# Fitting a minibinder to L-rhamnose mutarotase

How does a protein grip a surface that is partly greasy and partly charged? This site on Streptomyces L-rhamnose mutarotase mixes a tryptophan, prolines and small hydrophobic residues with carboxylates and arginines. A binder has to cover the nonpolar parts without leaving polar groups stripped of both water and partners.

The target sequence: MSSRRTFPATDTDTDTDTAAGTGEGTGRAAAPVRRFGKVIRLRPEHREKYLRLHADVWPAVLATITACGLRNYSIFLQGDLLFSYVEYAGDDYAADMARMAADPVTREWWRLTDPCQQQTEGAVAGEWWTPMREVFHHD

The starting minibinder, 90 residues long: MEKEYEPKIYAFILEDKNGNKIAGFQLIIYEDDDVVFSNPGFVTADGEIEVSYKEQIESDDEEEVLELIEDGIEEGKEILEEFLEELKNR

Folding the sequences together gives this model.
């Protein structure tokens, strides 16, 4: 969990192009897994703080991530760019993201991480992290 | 230039790999704007509350942080006991 606005309560991330998709009609009525790739800048003066925070993410924050249907959540750093990858396997994305945004410990965590980040030049209104188009996927 | 210390505590529920629910509290202690302690407390299978301690606390006033940890553990136990009692009586 790297930022308060990584997962906005509104469903503004409409890039669900999953050509290689979830692959099979698992269990009738099961929602497909959604994948999100996003990028944001890491402020150089807060690099050490950000890395220390993510070396030992609070278990309460991890609990909220899991309860809200997120899995396979990774954050990568190259230069001053943070790349996140996460999957959503829940049933109601908007409701789950609203629950996450209302969670007090998650909001406390974001209070520490948001100042470490700076939006990219490609930032989209209402999005703290910049969504990226998925161009390849293989299960 | 004395630093200010602020504890915060939050209740949470985890699910383990088997789907079992585990209640806990997240204790956070700030020294000014820096986190100097962030360990959780959990309810064990026996109903006891365990808190992990880091062997070393890096703070300008380790004694103050240790006192806040002790106070936070007691508050956390009370919060979890009320929380678990409410869940049992639902």
């Amino acid at each position: 969990m790297s930022s308060r606005r990584t997962f906005p309560a509104t469903d503004t991330d409409t890039d669900t192009d999953t050509a290689a998709g979830t692959g099979e009609g698992t269990g009738r009525a099961a929602a497909p897994v959604r994948r999100f790739g996003k990028v944001i800048r890491l402020r150089p003066e807060h690099r050490e703080k950000y890395l220390r925070l993510h070396a030992d993410v609070w278990p309460a924050v991890l609990a909220t991530i899991t309860a809200c249907g997120l899995r396979n959540y990774s954050i990568f750093l190259q230069g001053d760019l943070l790349f996140s990858y996460v999957e959503y396997a829940g049933d109601d994305y908007a409701a789950d993201m609203a629950r996450m945004a209302a969670d007090p410990v998650t909001r406390e965590w974001w209070r520490l991480t948001d100042p470490c980040q700076q939006q990219t030049e490609g930032a989209v209104a209402g999005e703290w992290w910049t969504p990226m188009r998925e161009v390849f996927h293989h299960d | 230039m004395e630093k200010e210390y602020e504890p915060k505590i939050y209740a949470f529920i985890l699910e383990d790999k088997n789907g079992n629910k585990i209640a806990g509290f997240q204790l956070i202690i700030y020294e000014d704007d820096d986190v100097v302690f962030s360990n959780p407390g959990f309810v064990t299978a026996d109903g006891e509350i365990e808190v992990s301690y880091k062997e070393q606390i890096e703070s300008d006033d380790e004694e103050e942080v240790l006192e806040l940890i002790e106070d936070g553990i007691e508050e956390g136990k009370e919060i979890l006991e009320e929380f678990l009692e409410e869940l049992k009586n639902r």

Nothing here is measured at the bench; structures and outcomes alike are computed. Three binder strands face the target's helices and loops. Each design is made from, and compared with, the best one so far, called the reference.

## Polar side chains on the strands and loops

What happens with S38→Q and E58→D together? Binder S38, on strand 3, rests against target W58, while the binder's loop residue E58 has no lasting partner.

Result: The design ranks about the same. Q38 hydrogen-bonds to target W58, D58 stays unengaged, and binder Q26 loses touch with target V105.

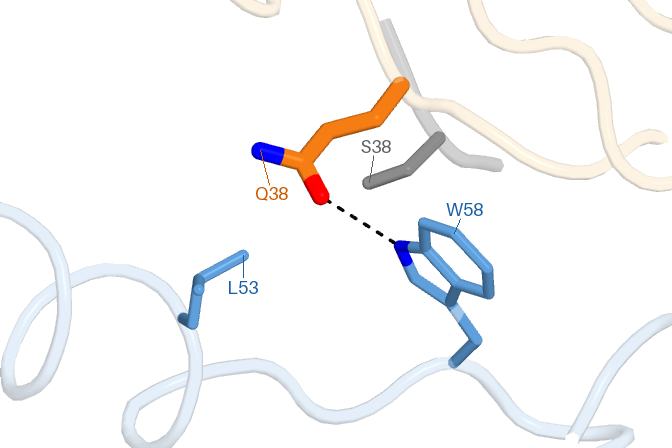
S38→Q near target L53 and W58, with the old side chain gray, the new one orange and target residues blue. These views use one predicted model apiece and draw its polar contacts as dashes; a bond that most other predictions lack is treated as absent in the text.

What does Y10→F do? This strand 1 tyrosine lies against target P104, V105 and E108, and hydrogen-bonds to E108.

Result: Predicted affinity holds steady. Phenylalanine gives up the hydrogen bond but keeps all three neighbors, suggesting that the ring matters more than the hydroxyl.

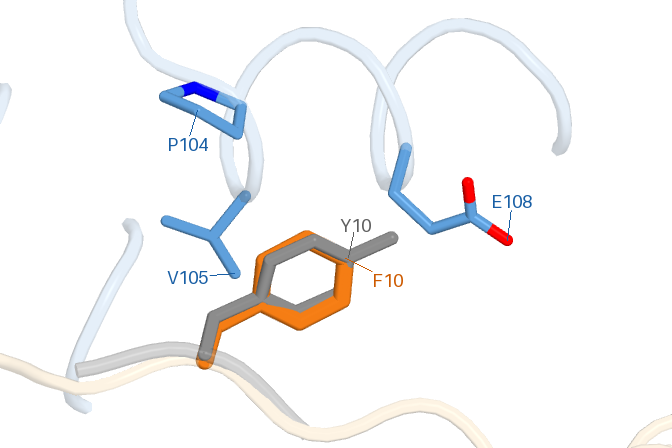
Y10→F beside target P104, V105 and E108.

How does S38→Q fare alone, lengthening the side chain that meets target W58?

Result: The ranking is essentially unchanged. Q38 again hydrogen-bonds to W58, and binder L14 picks up target P59. The new bond may only repay the cost of shedding water.

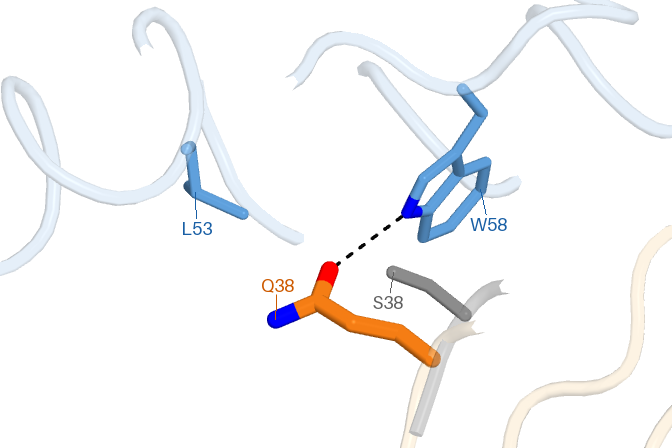
S38→Q beside target L53 and W58.

What about Y10→F with Q56→E? Binder Y10 touches target P104, V105 and E108; binder Q56 sits in a loop without a regular partner.

Result: This pair ranks level with the reference. The ring keeps its packing without the hydrogen bond, and the new glutamate finds no stable contact.

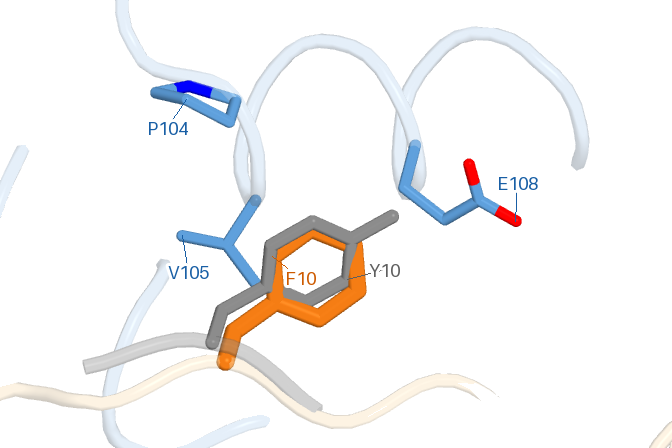
Y10→F against target P104, V105 and E108.

What does E58→D do alone, shortening a loop side chain with no steady hold on the target?

Result: It is predicted to impair binding. D58 forms a salt bridge with target R52, normally a favorable pairing, so the contacts do not explain the decline.

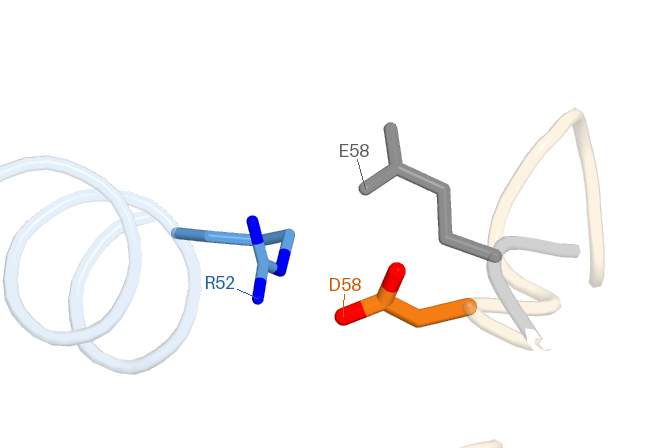
E58→D near target R52, with the old binder laid onto the new pose.

## The second and third strands

How do I28→Y and Y30→V affect strand 2? Binder I28 leans on target W58, while Y30 touches target L112 and E108 and hydrogen-bonds to the latter.

Result: Predicted affinity falls sharply, and the binder cannot be placed reliably. Tyrosine may crowd W58, or valine may fall short of the old partners; the two effects cannot be separated here.

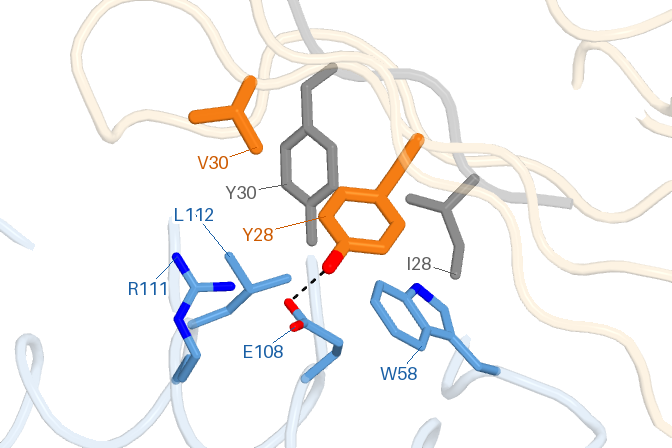
I28→Y and Y30→V with target W58, E108, R111 and L112.

What follows from combining S38→Q with P40→A? On strand 3, binder S38 meets target W58 and binder P40 meets target P59.

Result: The pair is predicted to boost binding greatly and becomes the reference. Q38 lies against target D56 and W58, hydrogen-bonding to D56, while A40 retains P59. Elsewhere, binder L14 reaches target A67, the backbone of binder E15 hydrogen-bonds to target R99, and binder K17 bonds to the backbone of target A89. Binder K8 and Y30 lose their packing against target E108 but keep their polar links to it.

Since S38→Q alone is neutral, P40→A appears necessary, by itself or in cooperation. Proline restricts the backbone and lacks an amide hydrogen, so replacing it may let the strand settle differently.

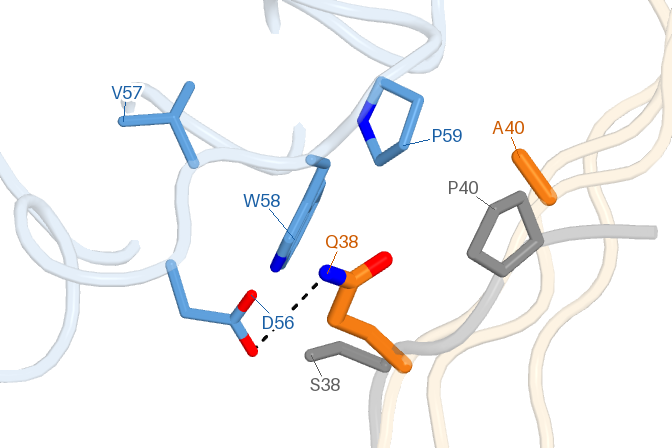
S38→Q and P40→A with target D56, V57, W58 and P59.

## Charged positions on the binder

What is the effect of K8→E? This strand 1 lysine forms a salt bridge with target E108 but also sits near the positive target R111.

Result: The design ranks far worse, with no dependable binding geometry. Charge reversal probably turns attraction to E108 into repulsion, which R111 does not offset.

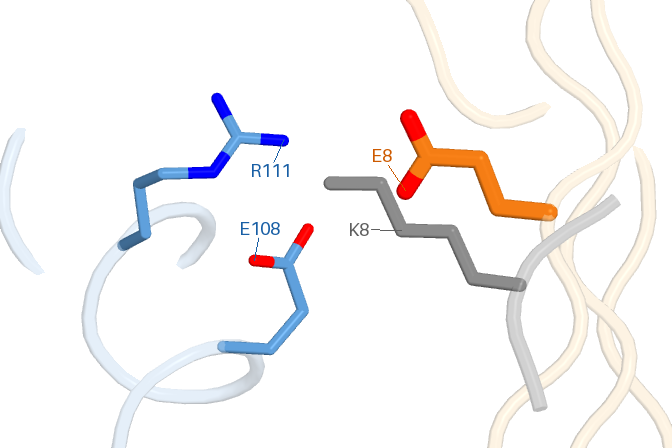
K8→E near target E108 and R111.

How does E58→D behave in the current reference, where binder E58 still lacks a consistent partner?

Result: Predicted affinity rises, and this substitution is carried forward too. D58 makes no steady contact, and binder L14 loses target A67, leaving the gain unexplained. The same substitution can evidently act differently in different backgrounds.

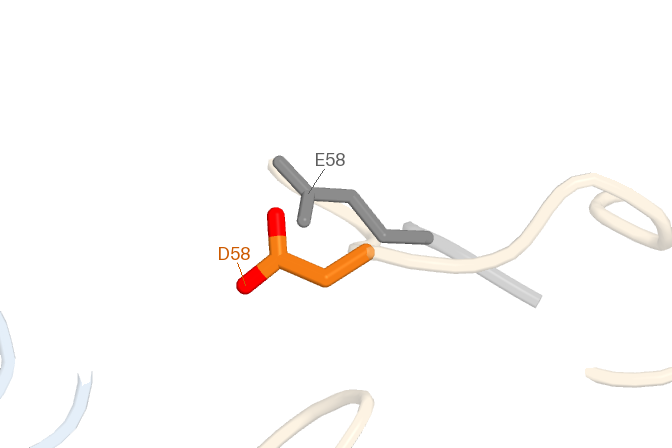
E58→D, with no target residue close enough to draw.

## The first and third strands

What does F42→Y do on strand 3, where the phenylalanine rests on target P59?

Result: It is expected to reduce affinity substantially. Y42 keeps P59, binder F12 gains target P59 and A63, and binder Y30 regains packing with target E108. However, the hydrogen bonds to target R99 and A89 vanish, as does Q38's packing against target D56. Accommodating the hydroxyl may shift the whole binder.

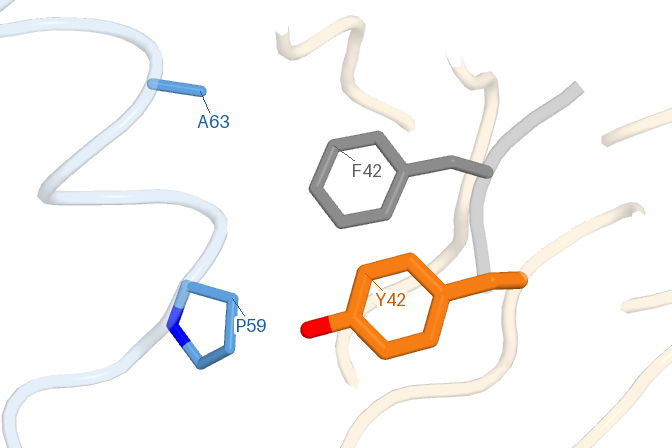
F42→Y beside target P59 and A63.

What if strand 1 takes both K8→L and L14→F? Binder K8 pairs with target E108, and L14 nestles against target A63 and T64.

Result: The combination ranks far worse. L8 only grazes E108, and F14 moves to target A67. Binder Y30 gains packing against E108, but the bond to target R99 and Q38's packing against target D56 disappear. The missing salt bridge, the bulkier ring or both could be responsible.

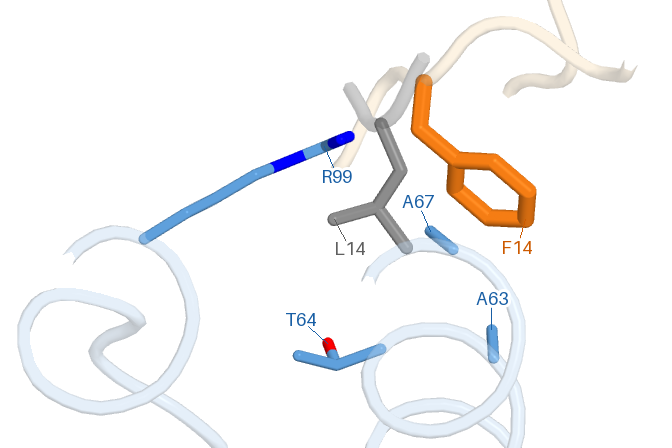
L14→F with target A63, T64, A67 and R99.

How does Q38→F fare? The glutamine lies along target D56 and W58 and hydrogen-bonds to D56.

Result: Predicted affinity falls steeply, and the binder's placement becomes uncertain. A phenyl ring cannot replace that hydrogen bond and probably fits poorly beside a carboxylate.

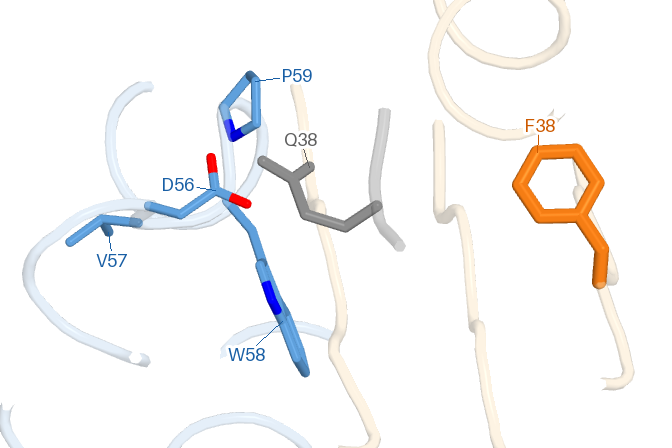
Q38→F near target D56, V57, W58 and P59, with the variant laid onto the earlier design's pose.

What does Y10→F do in this background? Binder Y10 still touches target P104, V105 and E108, with a hydrogen bond to the last.

Result: The ranking barely moves, so the reference keeps tyrosine. F10 preserves the packing, and the hydroxyl again looks dispensable.

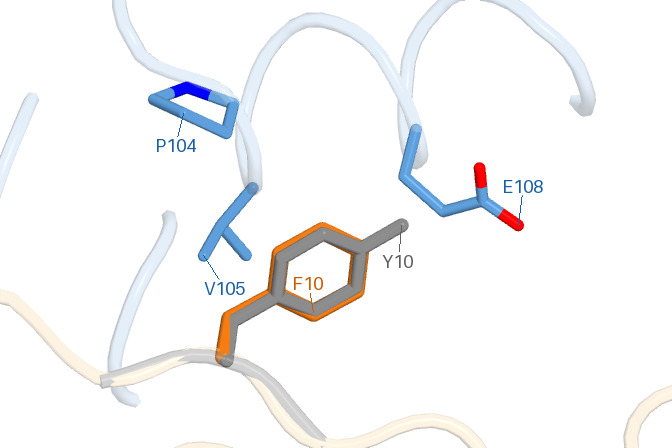
Y10→F alongside target P104, V105 and E108.

## Around the target's tryptophan

What comes of Q26→L on strand 2? The glutamine touches target W58, A60 and V105 and hydrogen-bonds to the A60 backbone.

Result: Leucine is predicted to diminish binding greatly. It keeps only W58. Binder Q38 gains a hydrogen bond to W58 but loses packing with target D56, and the bonds to target R99 and A89 go. The Q26 amide probably helps align the sheet in a way that a hydrocarbon cannot.

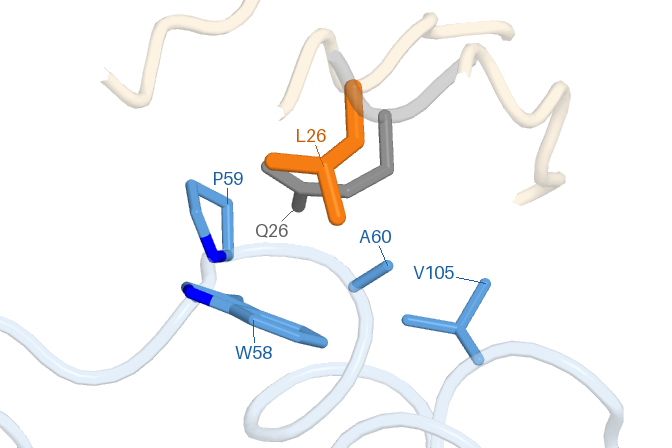
Q26→L among target W58, P59, A60 and V105.

What happens with Y30→S and Q38→N together? Binder Y30 hydrogen-bonds to target E108 and covers L112, while binder Q38 engages target D56 and W58.

Result: This design ranks much worse. S30 has no lasting contact. N38 keeps the D56 hydrogen bond and W58 contact but no longer packs against D56, and binder K17 releases target A89. Lost reach is a plausible cause at either position.

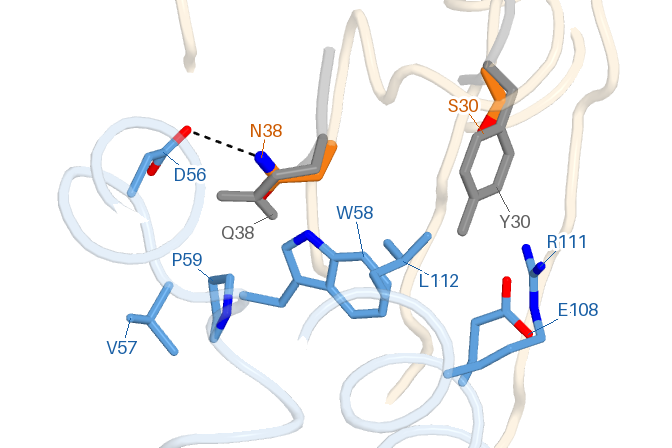
Q38→N and Y30→S with target D56, V57, W58, P59, E108, R111 and L112.

How does the interface respond to I28→A, at the binder isoleucine that presses on target W58?

Result: The substitution is expected to reduce affinity markedly, and no trustworthy arrangement emerges. Alanine probably leaves a gap beside the tryptophan. The earlier tyrosine design, though it carries a second change, is also consistent with a need for a close fit.

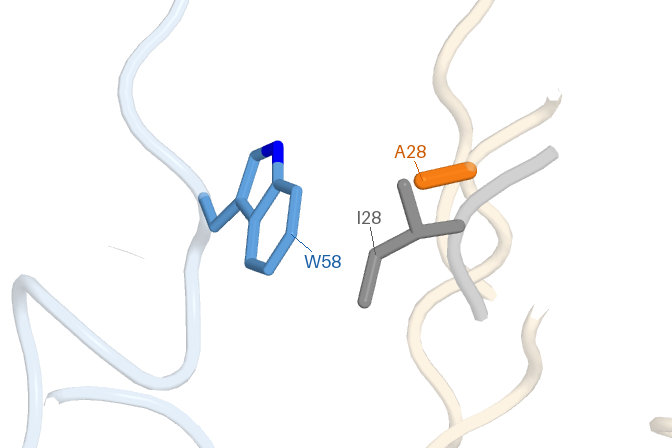
I28→A next to target W58.

What do K17→D and Q38→D do together? The binder's loop residue K17 hydrogen-bonds to the backbone of target A89; Q38 bonds to target D56 and touches W58.

Result: They are predicted to impair binding severely, leaving the binder's position unresolved. Charged aspartate side chains cannot donate either hydrogen bond, and D38 may repel target D56, but neither substitution is tested alone.

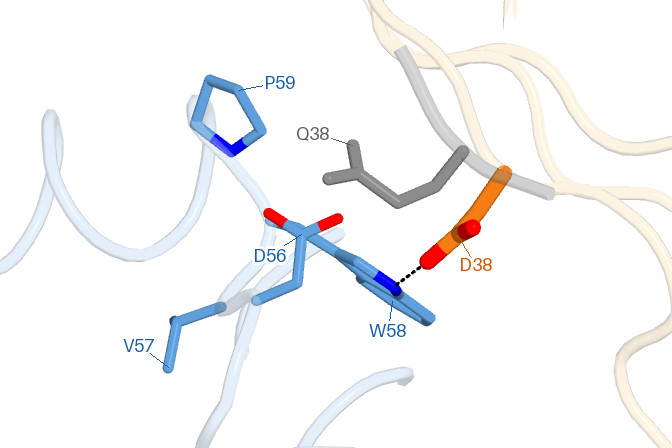
Q38→D near target D56, V57, W58 and P59.

## The whole interface

The best design carries S38→Q, P40→A and E58→D. It ranks far better than the start, and its confidently predicted interface also includes a salt bridge from binder K54 to target D56.

Its sequence: MEKEYEPKIYAFILEDKNGNKIAGFQLIIYEDDDVVFQNAGFVTADGEIEVSYKEQIDSDDEEEVLELIEDGIEEGKEILEEFLEELKNR

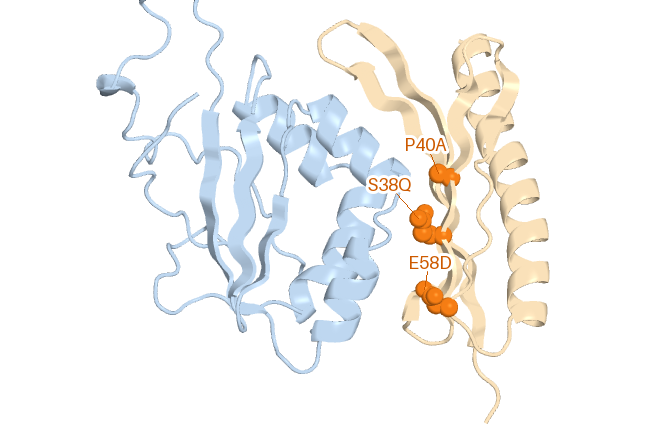
The final complex, with the target pale blue, the binder pale orange and side chains that differ from the start as orange spheres.

The predictions favor closely fitted nonpolar side chains: binder I28 on target W58, and binder A40 and F42 on target P59. At binder position 10, either tyrosine or phenylalanine suits target P104 and V105.

Around these, they favor polar groups with the reach to meet a partner. Binder Q26 bonds to the target's A60 backbone and binder Q38, in the company of A40, to target D56, while a positive K8 pairs with target E108. Binder Y30, L14 and K17 seem worth keeping, though that evidence comes only from paired substitutions.

The predictions argue against a negative charge at binder position 8, leucine at 26, alanine at 28, a phenyl ring at 38 and an added hydroxyl at 42. They also favor judging a loop substitution such as E58→D in the very design that will carry it.